# Tuning a nanobody against a T9SS sorting domain

The starting design was a 117-residue nanobody modelled against a T9SS type A sorting domain-containing protein from an Ignavibacteriales bacterium. Every structure and outcome here was computed, with nothing measured in a lab.

Target sequence: MFNSSTIIEYALLKEGVVTLNLYDITGRLVKQLVNEQKPMGRHKTTIESGNLASGVYIYSLRVDDININKKLVILK

Starting nanobody: QVQLVESGGGLVQSGDSLRLSCTASGRSSRFIVMGWYRQAPGKRRELVADITGGGTTNYADSVKGRFTISRDNTKDTVYLQMNSLKPEDTAVYYCNALSLEDLKTYWGKGTQVTVSS

Here is the predicted structure of the unmutated complex.
Amino acid sequence: MFNSSTIIEYALLKEGVVTLNLYDITGRLVKQLVNEQKPMGRHKTTIESGNLASGVYIYSLRVDDININKKLVILK
Amino acid sequence: QVQLVESGGGLVQSGDSLRLSCTASGRSSRFIVMGWYRQAPGKRRELVADITGGGTTNYADSVKGRFTISRDNTKDTVYLQMNSLKPEDTAVYYCNALSLEDLKTYWGKGTQVTVSS
């Protein structure tokens, strides 16, 4: 199978500190994708699968008290 | 259902220490990450510290060196040791946890920490 990437899009109604973390199913932090202040507007972050083993991951996007958590499945 | 219950808040003087604890109750669950946020009046809720099931910690710059997060997975409890407290640490402190089983983030009701000068 080939390498793929996943694009995560989000929109901020006001500037804020964004964290976007990728975890494996054992709860280990695999990678911190975003940890910085972002302006109001739309944002995109790409998760590159090249160095990730096949399996199920969870990404967690946090801004203030907003939390969005989703599965990411990587097949190789 | 999972409920997070905080304890350990209170009124202290500048330079004092406090230890917060937060215990998950209800359905037994594995938590990917547990942590603490705080919110002062008129301000946004901000991350203070969190810790993964594997023990990886993360701290806000404003608390590094003064606060220590730890976790007891056998009790589903996360702790925040707060040393060298300053008036700017005054806030409601909220426990937060991300459940592996349902991918939901749970919040506690908060505990007030007030630091007088």

Numbering runs sequentially along each chain, without an antibody scheme.

The binder sat across the target's strands and neighbouring loops. In CDR3, L98 lay against target N69, L100 against I25, and L103 against I58 and K71, while T105 hydrogen-bonded to N69. CDR1's I32 touched target Y23, G27 and I58. Binder Y37, D50 and N96 made polar contacts with target R62, and framework R44, R45 and W107 met the D64/D65 loop.

Each round was compared with the baseline, meaning the best design up to that point.

## Round 1: L103V

Given L103V in CDR3, the model expected essentially unaltered binding. Leucine had packed against target I58 and K71 and made a backbone hydrogen bond to N69. The shorter valine lay along N69, K70 and K71 instead, apparently an even trade. Leucine stayed.

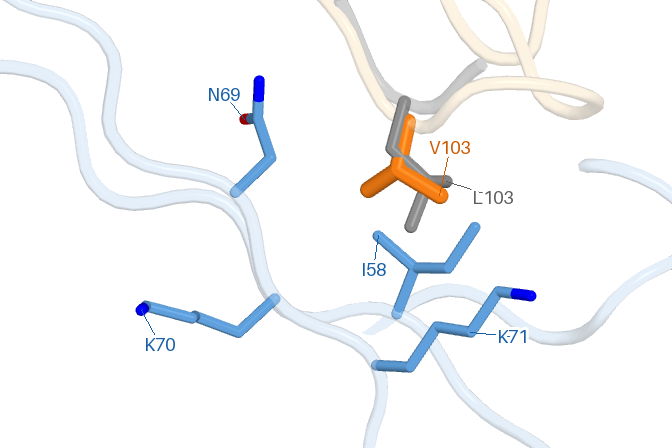
L103V beside target I58, N69, K70 and K71, with the old side chain gray, the new one orange and target residues blue. Here and below, any dashes link polar atoms that lie close in one sampled model; the description keeps to bonds found in a majority of the models.

## Round 2: L103P and T105V

With L103P and T105V together, binding was expected to fall sharply. The model could not place the binder reliably. Proline lacks the backbone NH that may have bonded to target N69, and valine lacks the hydroxyl of T105. Either could have been responsible, and both were dropped.

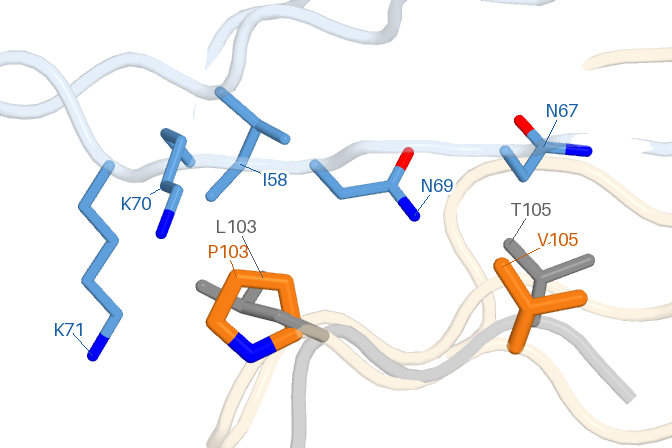
L103P and T105V near target I58, N67, N69, K70 and K71.

## Round 3: T105W

Checked in silico, T105W looked like a major downgrade. Threonine had rested on target N67 and hydrogen-bonded to N69, whereas tryptophan gave no trustworthy complex. The indole was probably too bulky for this polar spot, so T105 remained.

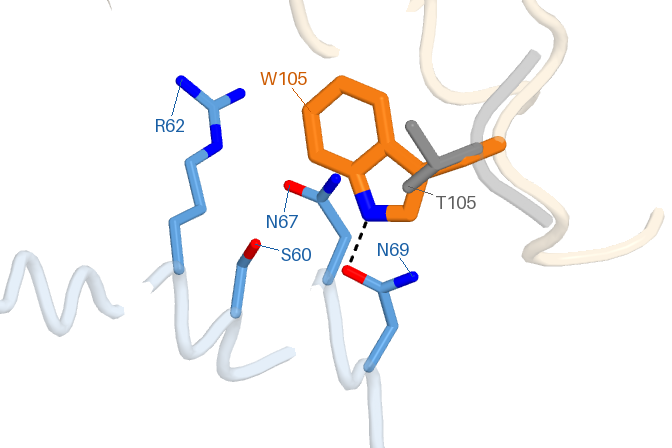
T105W with target S60, R62, N67 and N69.

## Round 4: T52S

For T52S in CDR2, predicted affinity roughly matched the baseline. Threonine had only grazed target Y23, G27 and L29. Serine settled against Y23 and hydrogen-bonded to the G27 backbone, while binder G53 and T56 gained contacts with G27 and L29. These brought no clear benefit, and serine was not kept.

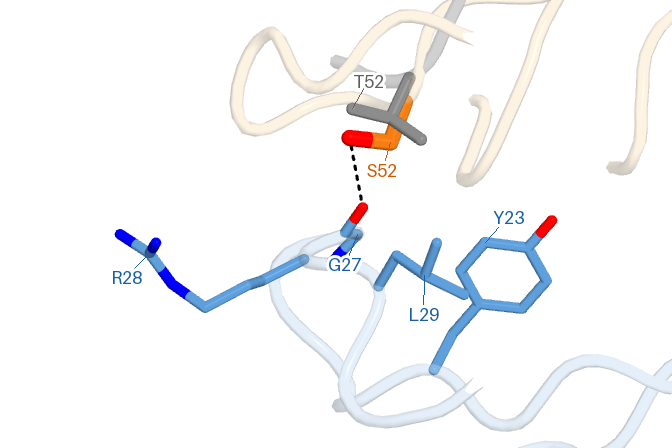
T52S next to target Y23, G27, R28 and L29.

## Round 5: D50L

When D50L was introduced, the predicted verdict was impaired binding. This CDR2 aspartate had formed a salt bridge with target R62. Leucine cannot pair with that charge, which plausibly explains why the docking became uncertain. D50 stayed.

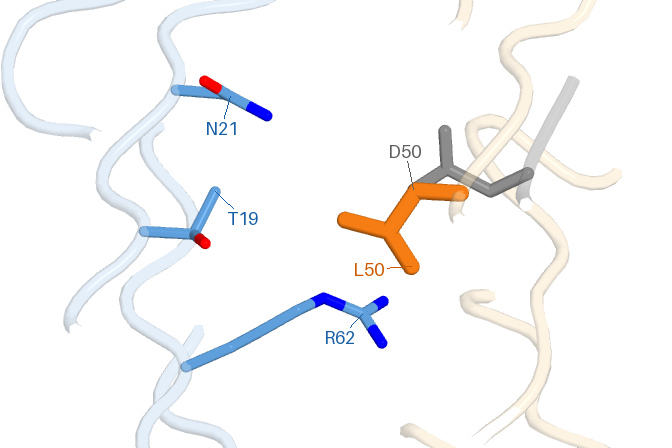
D50L alongside target T19, N21 and R62.

## Round 6: T56S

Given T56S, the model expected about the same binding. The CDR2 threonine had only brushed target L29, and serine made no consistent contact, so little seemed to be at stake. The baseline stood.

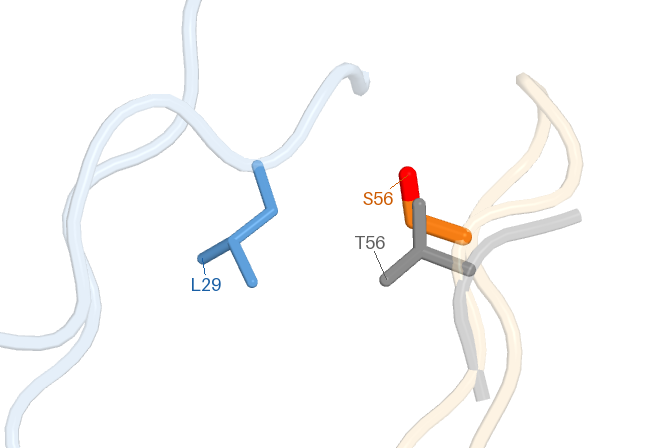
T56S and target L29.

## Round 7: I32A and L103K

Once I32A and L103K were combined, binding was expected to drop steeply. No dependable pose emerged. Alanine removed most of the side chain that had covered target Y23, G27 and I58, while lysine put a positive charge near I58 and K71. Their effects could not be separated, and neither was kept.

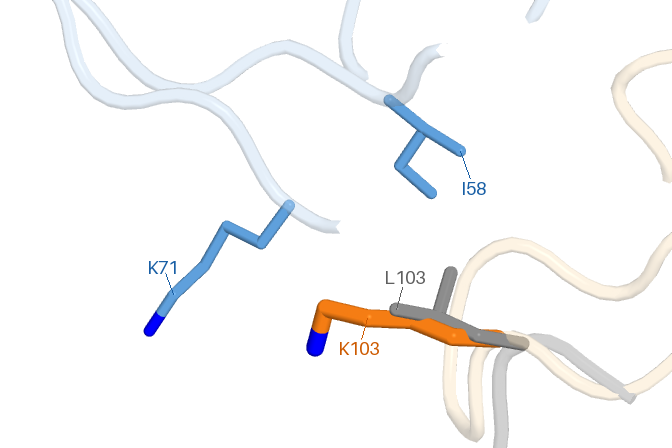
L103K near target I58 and K71.

## Round 8: G53A and L98W

In silico, G53A with L98W looked like a major upgrade. Leucine had touched only target N69, whereas tryptophan spread over I58, N69 and K70. In CDR2, A53 just skimmed T26 and G27, much as glycine had skimmed G27.

The binder also shifted. Its G54 gained backbone hydrogen bonds to target T26 and G27, and its T52 packed against G27. Meanwhile I32 left Y23 and G27, and Y37 lost its bond to R62. The broad indole is a plausible contributor, but neither mutation was tested alone. The pair became the baseline.

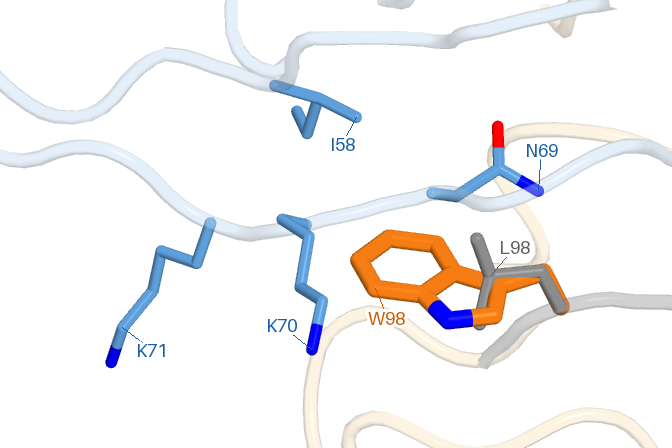
L98W with target I58, N69, K70 and K71, the old binder overlaid on the new pose.

## Round 9: D50V

With D50V on the binder, predicted affinity fell far below the baseline. The salt bridge to target R62 had survived the shift, and valine, like leucine earlier, left no reliable complex. Both results suggested that a hydrophobic group was a poor substitute for this acid. D50 was retained.

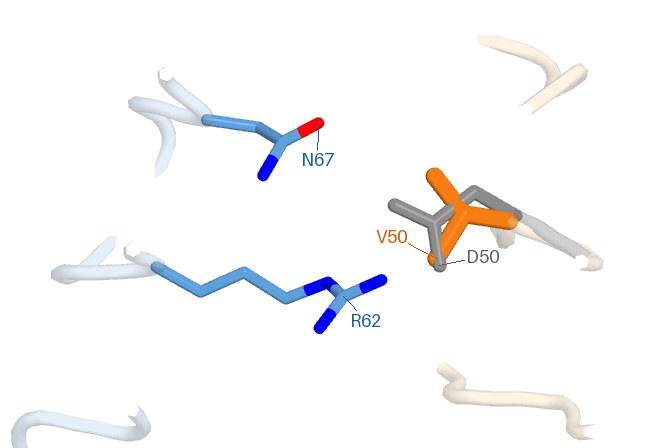
D50V near target R62 and N67, the variant overlaid on the earlier design's pose.

## Round 10: W98Y

For W98Y, the predicted verdict was severe impairment. Tryptophan had covered target I58, N69 and K70, but with tyrosine the binder's placement was uncertain. Being aromatic was apparently not enough, and the indole's size or shape probably mattered. W98 stayed.

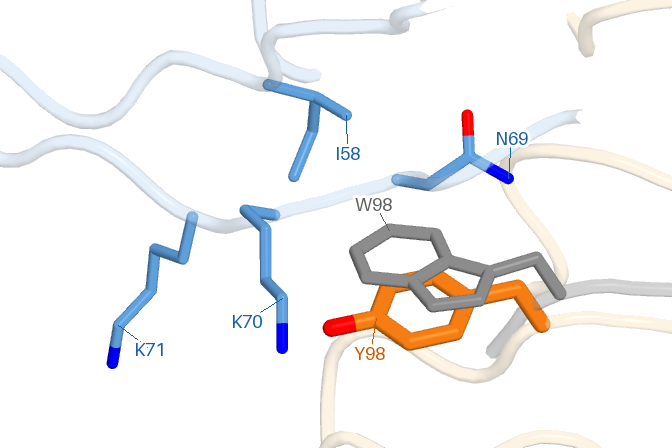
W98Y against target I58, N69, K70 and K71.

## Round 11: T52L

Given T52L, the model expected greatly diminished binding. In this baseline, threonine packed against target Y23 and G27 and hydrogen-bonded to the G27 backbone. Leucine yielded no convincing pose. Since serine had been tolerated, crowding was a likely cause, and leucine was discarded.

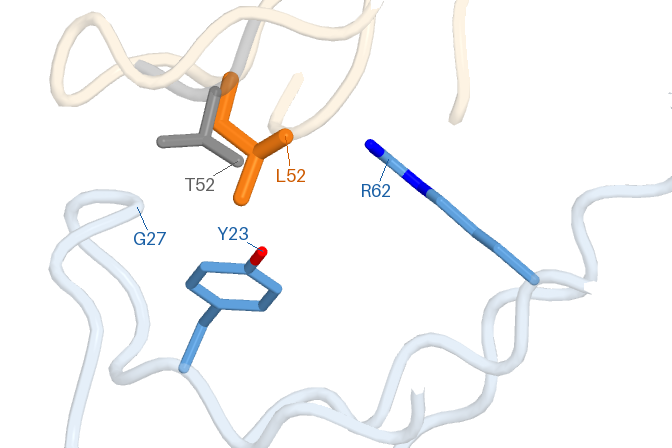
T52L among target Y23, G27 and R62.

## Round 12: L100F

With L100F in CDR3, binding was expected to increase. Leucine had been touching target I25, I58 and K71. Phenylalanine kept all three and reached V56, presumably covering this largely hydrophobic patch more fully.

Binder I32 moved from I58 back to Y23 and G27, and V33 joined it on Y23. CDR2 gave up the packing of T52 on G27 and the bond from G54 to T26. F100 was carried forward.

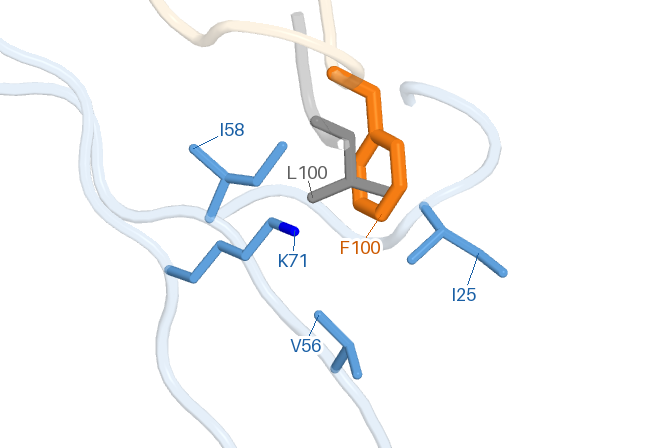
L100F with target I25, V56, I58 and K71.

## Round 13: I32V

Checked in silico, I32V looked like a large downgrade. Isoleucine had touched target Y23 and G27, but valine reached only G27. Binder T105 also lost its hydrogen bond to the N67 backbone. One extra carbon seemed to matter for reaching the tyrosine, so I32 remained.

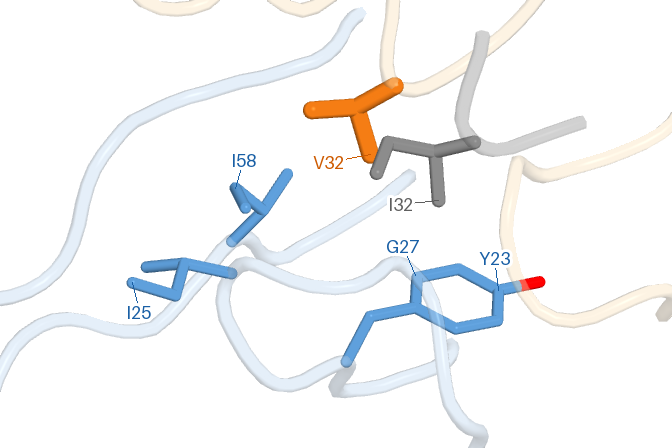
I32V beside target Y23, I25, G27 and I58.

## Round 14: F100P

The F100P variant had far lower predicted affinity than the baseline. Phenylalanine had spanned target I25, V56, I58 and K71, and with proline the model found no secure arrangement. Proline offers much less surface and may also have distorted CDR3. F100 stayed.

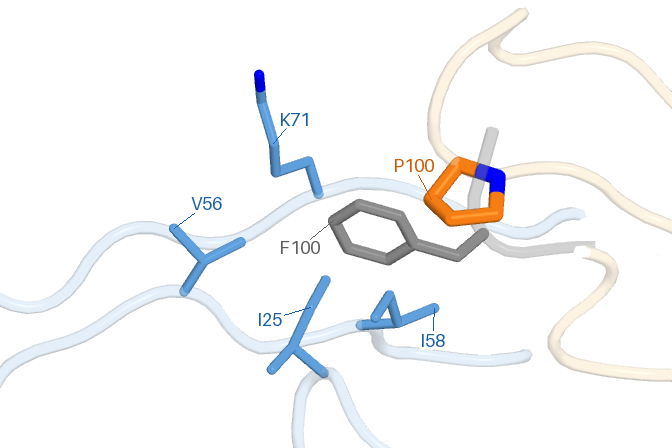
F100P near target I25, V56, I58 and K71.

## Round 15: V33W and F100L

When V33W and F100L were introduced, the predicted verdict was weaker binding. In CDR1, valine had touched only target Y23, while tryptophan added I58, S60 and N69. Leucine at 100 kept I25 and I58 but lost V56 and K71.

The binder shifted, pulling its I32 off Y23 and G27 and its Y37 off D65, although CDR2 regained contacts with T26 and G27. Undoing round 12 could account for the decline, leaving the effect of W33 unknown. Neither mutation was adopted.

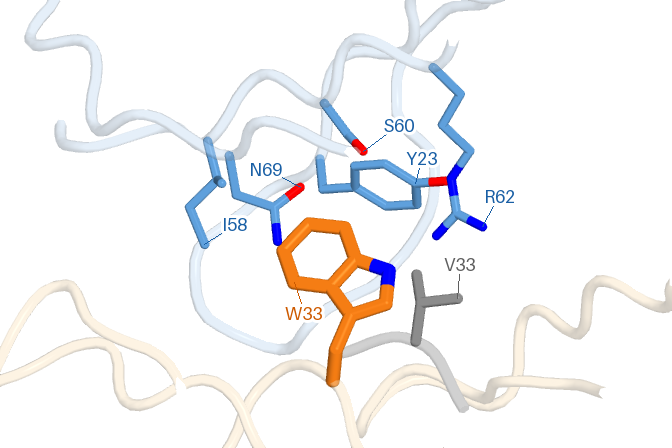
V33W with target Y23, I58, S60, R62 and N69.

## Round 16: T56D

Given T56D, the model expected little change in binding. Where threonine had grazed target L29, aspartate packed against Y23 and L29 and hydrogen-bonded to Y23. Binder R44 gained a salt bridge to D65, but I32 and V33 both left Y23. Gains and losses may have cancelled, and T56 stayed.

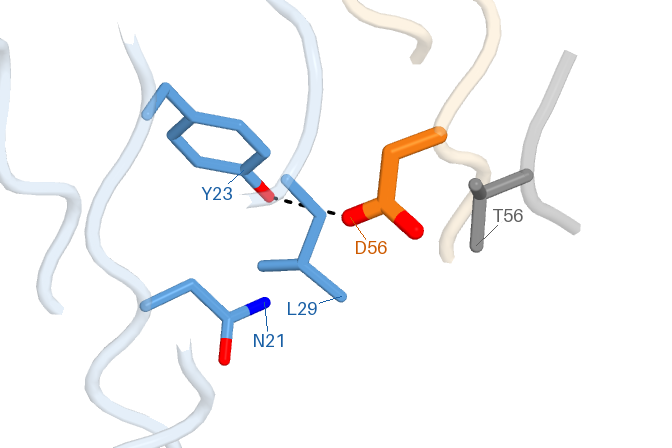
T56D next to target N21, Y23 and L29.

## Round 17: T52A

With T52A, binding was expected to rise above the baseline. Alanine packed against target Y23 as threonine had, while binder G54 gained a backbone hydrogen bond to G27 and T56 settled onto L29. The smaller side chain may have let CDR2 nestle closer. Serine had been neutral on the starting design, though, so size may not be the whole story. A52 joined the baseline.

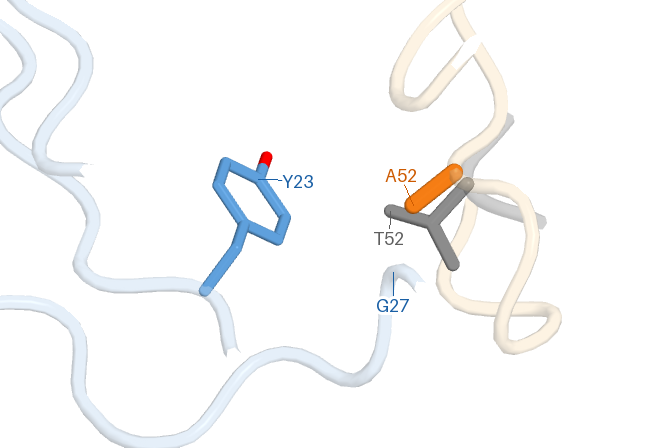
T52A beside target Y23 and G27.

## Round 18: G54H and L103V

In silico, G54H with L103V looked like a downgrade. Histidine lay against target R28, but glycine's backbone bond to G27 was gone. Valine kept the backbone bond to N69 while exchanging I58 and K70 for K71. Binder F100 and T105 gained hydrogen bonds to K71 and N69, and W107 left D65.

L103V had been neutral in round 1, which casts suspicion on G54H, although the baseline had changed since then. Both were dropped.

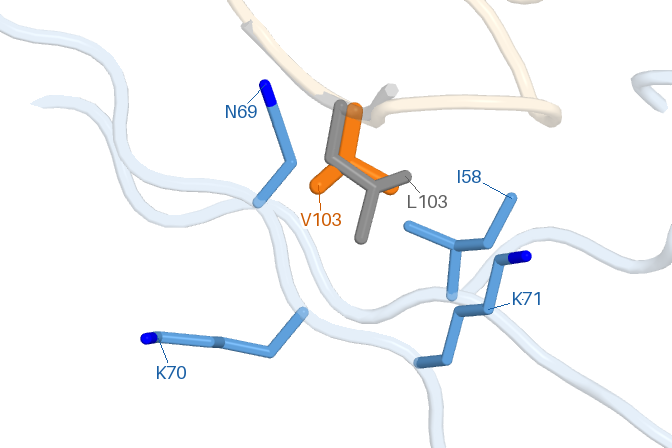
L103V with target I58, N69, K70 and K71.

## What this target wants from a binder

The best design came from round 17 and carried T52A, G53A, L98W and L100F. Its interface was modelled with confidence, and its predicted binding was far better than at the start.

Final nanobody: QVQLVESGGGLVQSGDSLRLSCTASGRSSRFIVMGWYRQAPGKRRELVADIAAGGTTNYADSVKGRFTISRDNTKDTVYLQMNSLKPEDTAVYYCNAWSFEDLKTYWGKGTQVTVSS

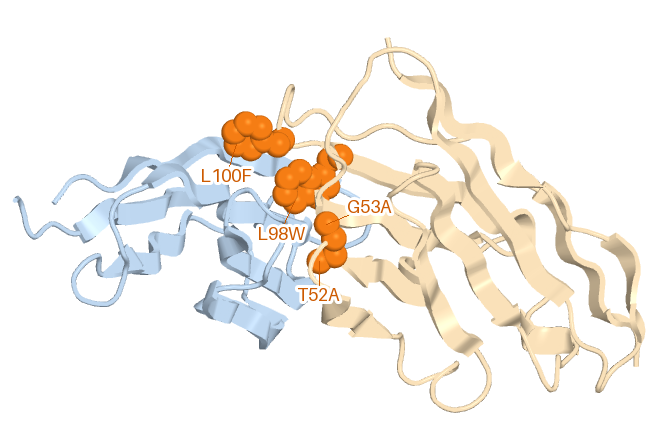
The final complex, with the target pale blue, the binder pale orange and side chains that differ from the start as orange spheres.

The predictions favored broad hydrophobic coverage around target I58, mainly from CDR3. That meant tryptophan at binder position 98, which finally lay over Y23, I58, S60 and N69 and hydrogen-bonded to N67 and N69. It also meant phenylalanine at 100, across I25, V56, I58 and K71. L103 added packing and a backbone bond to N69, while CDR1 did better with isoleucine than valine at 32, against Y23.

Near target Y23 and G27, the model preferred a compact CDR2, with alanine at 52 and probably glycine at 54. Position 56 tolerated both serine and aspartate. The predictions also favored keeping the small, polar T105 beside target N67 and the acidic D50, although its salt bridge to R62 was not among the final contacts.

The changes to avoid, by these predictions, were hydrophobic replacements at 50, bulk at 52 or 105, tyrosine at 98, proline at 100 and shortening I32. Extra contacts alone did not guarantee better predicted binding.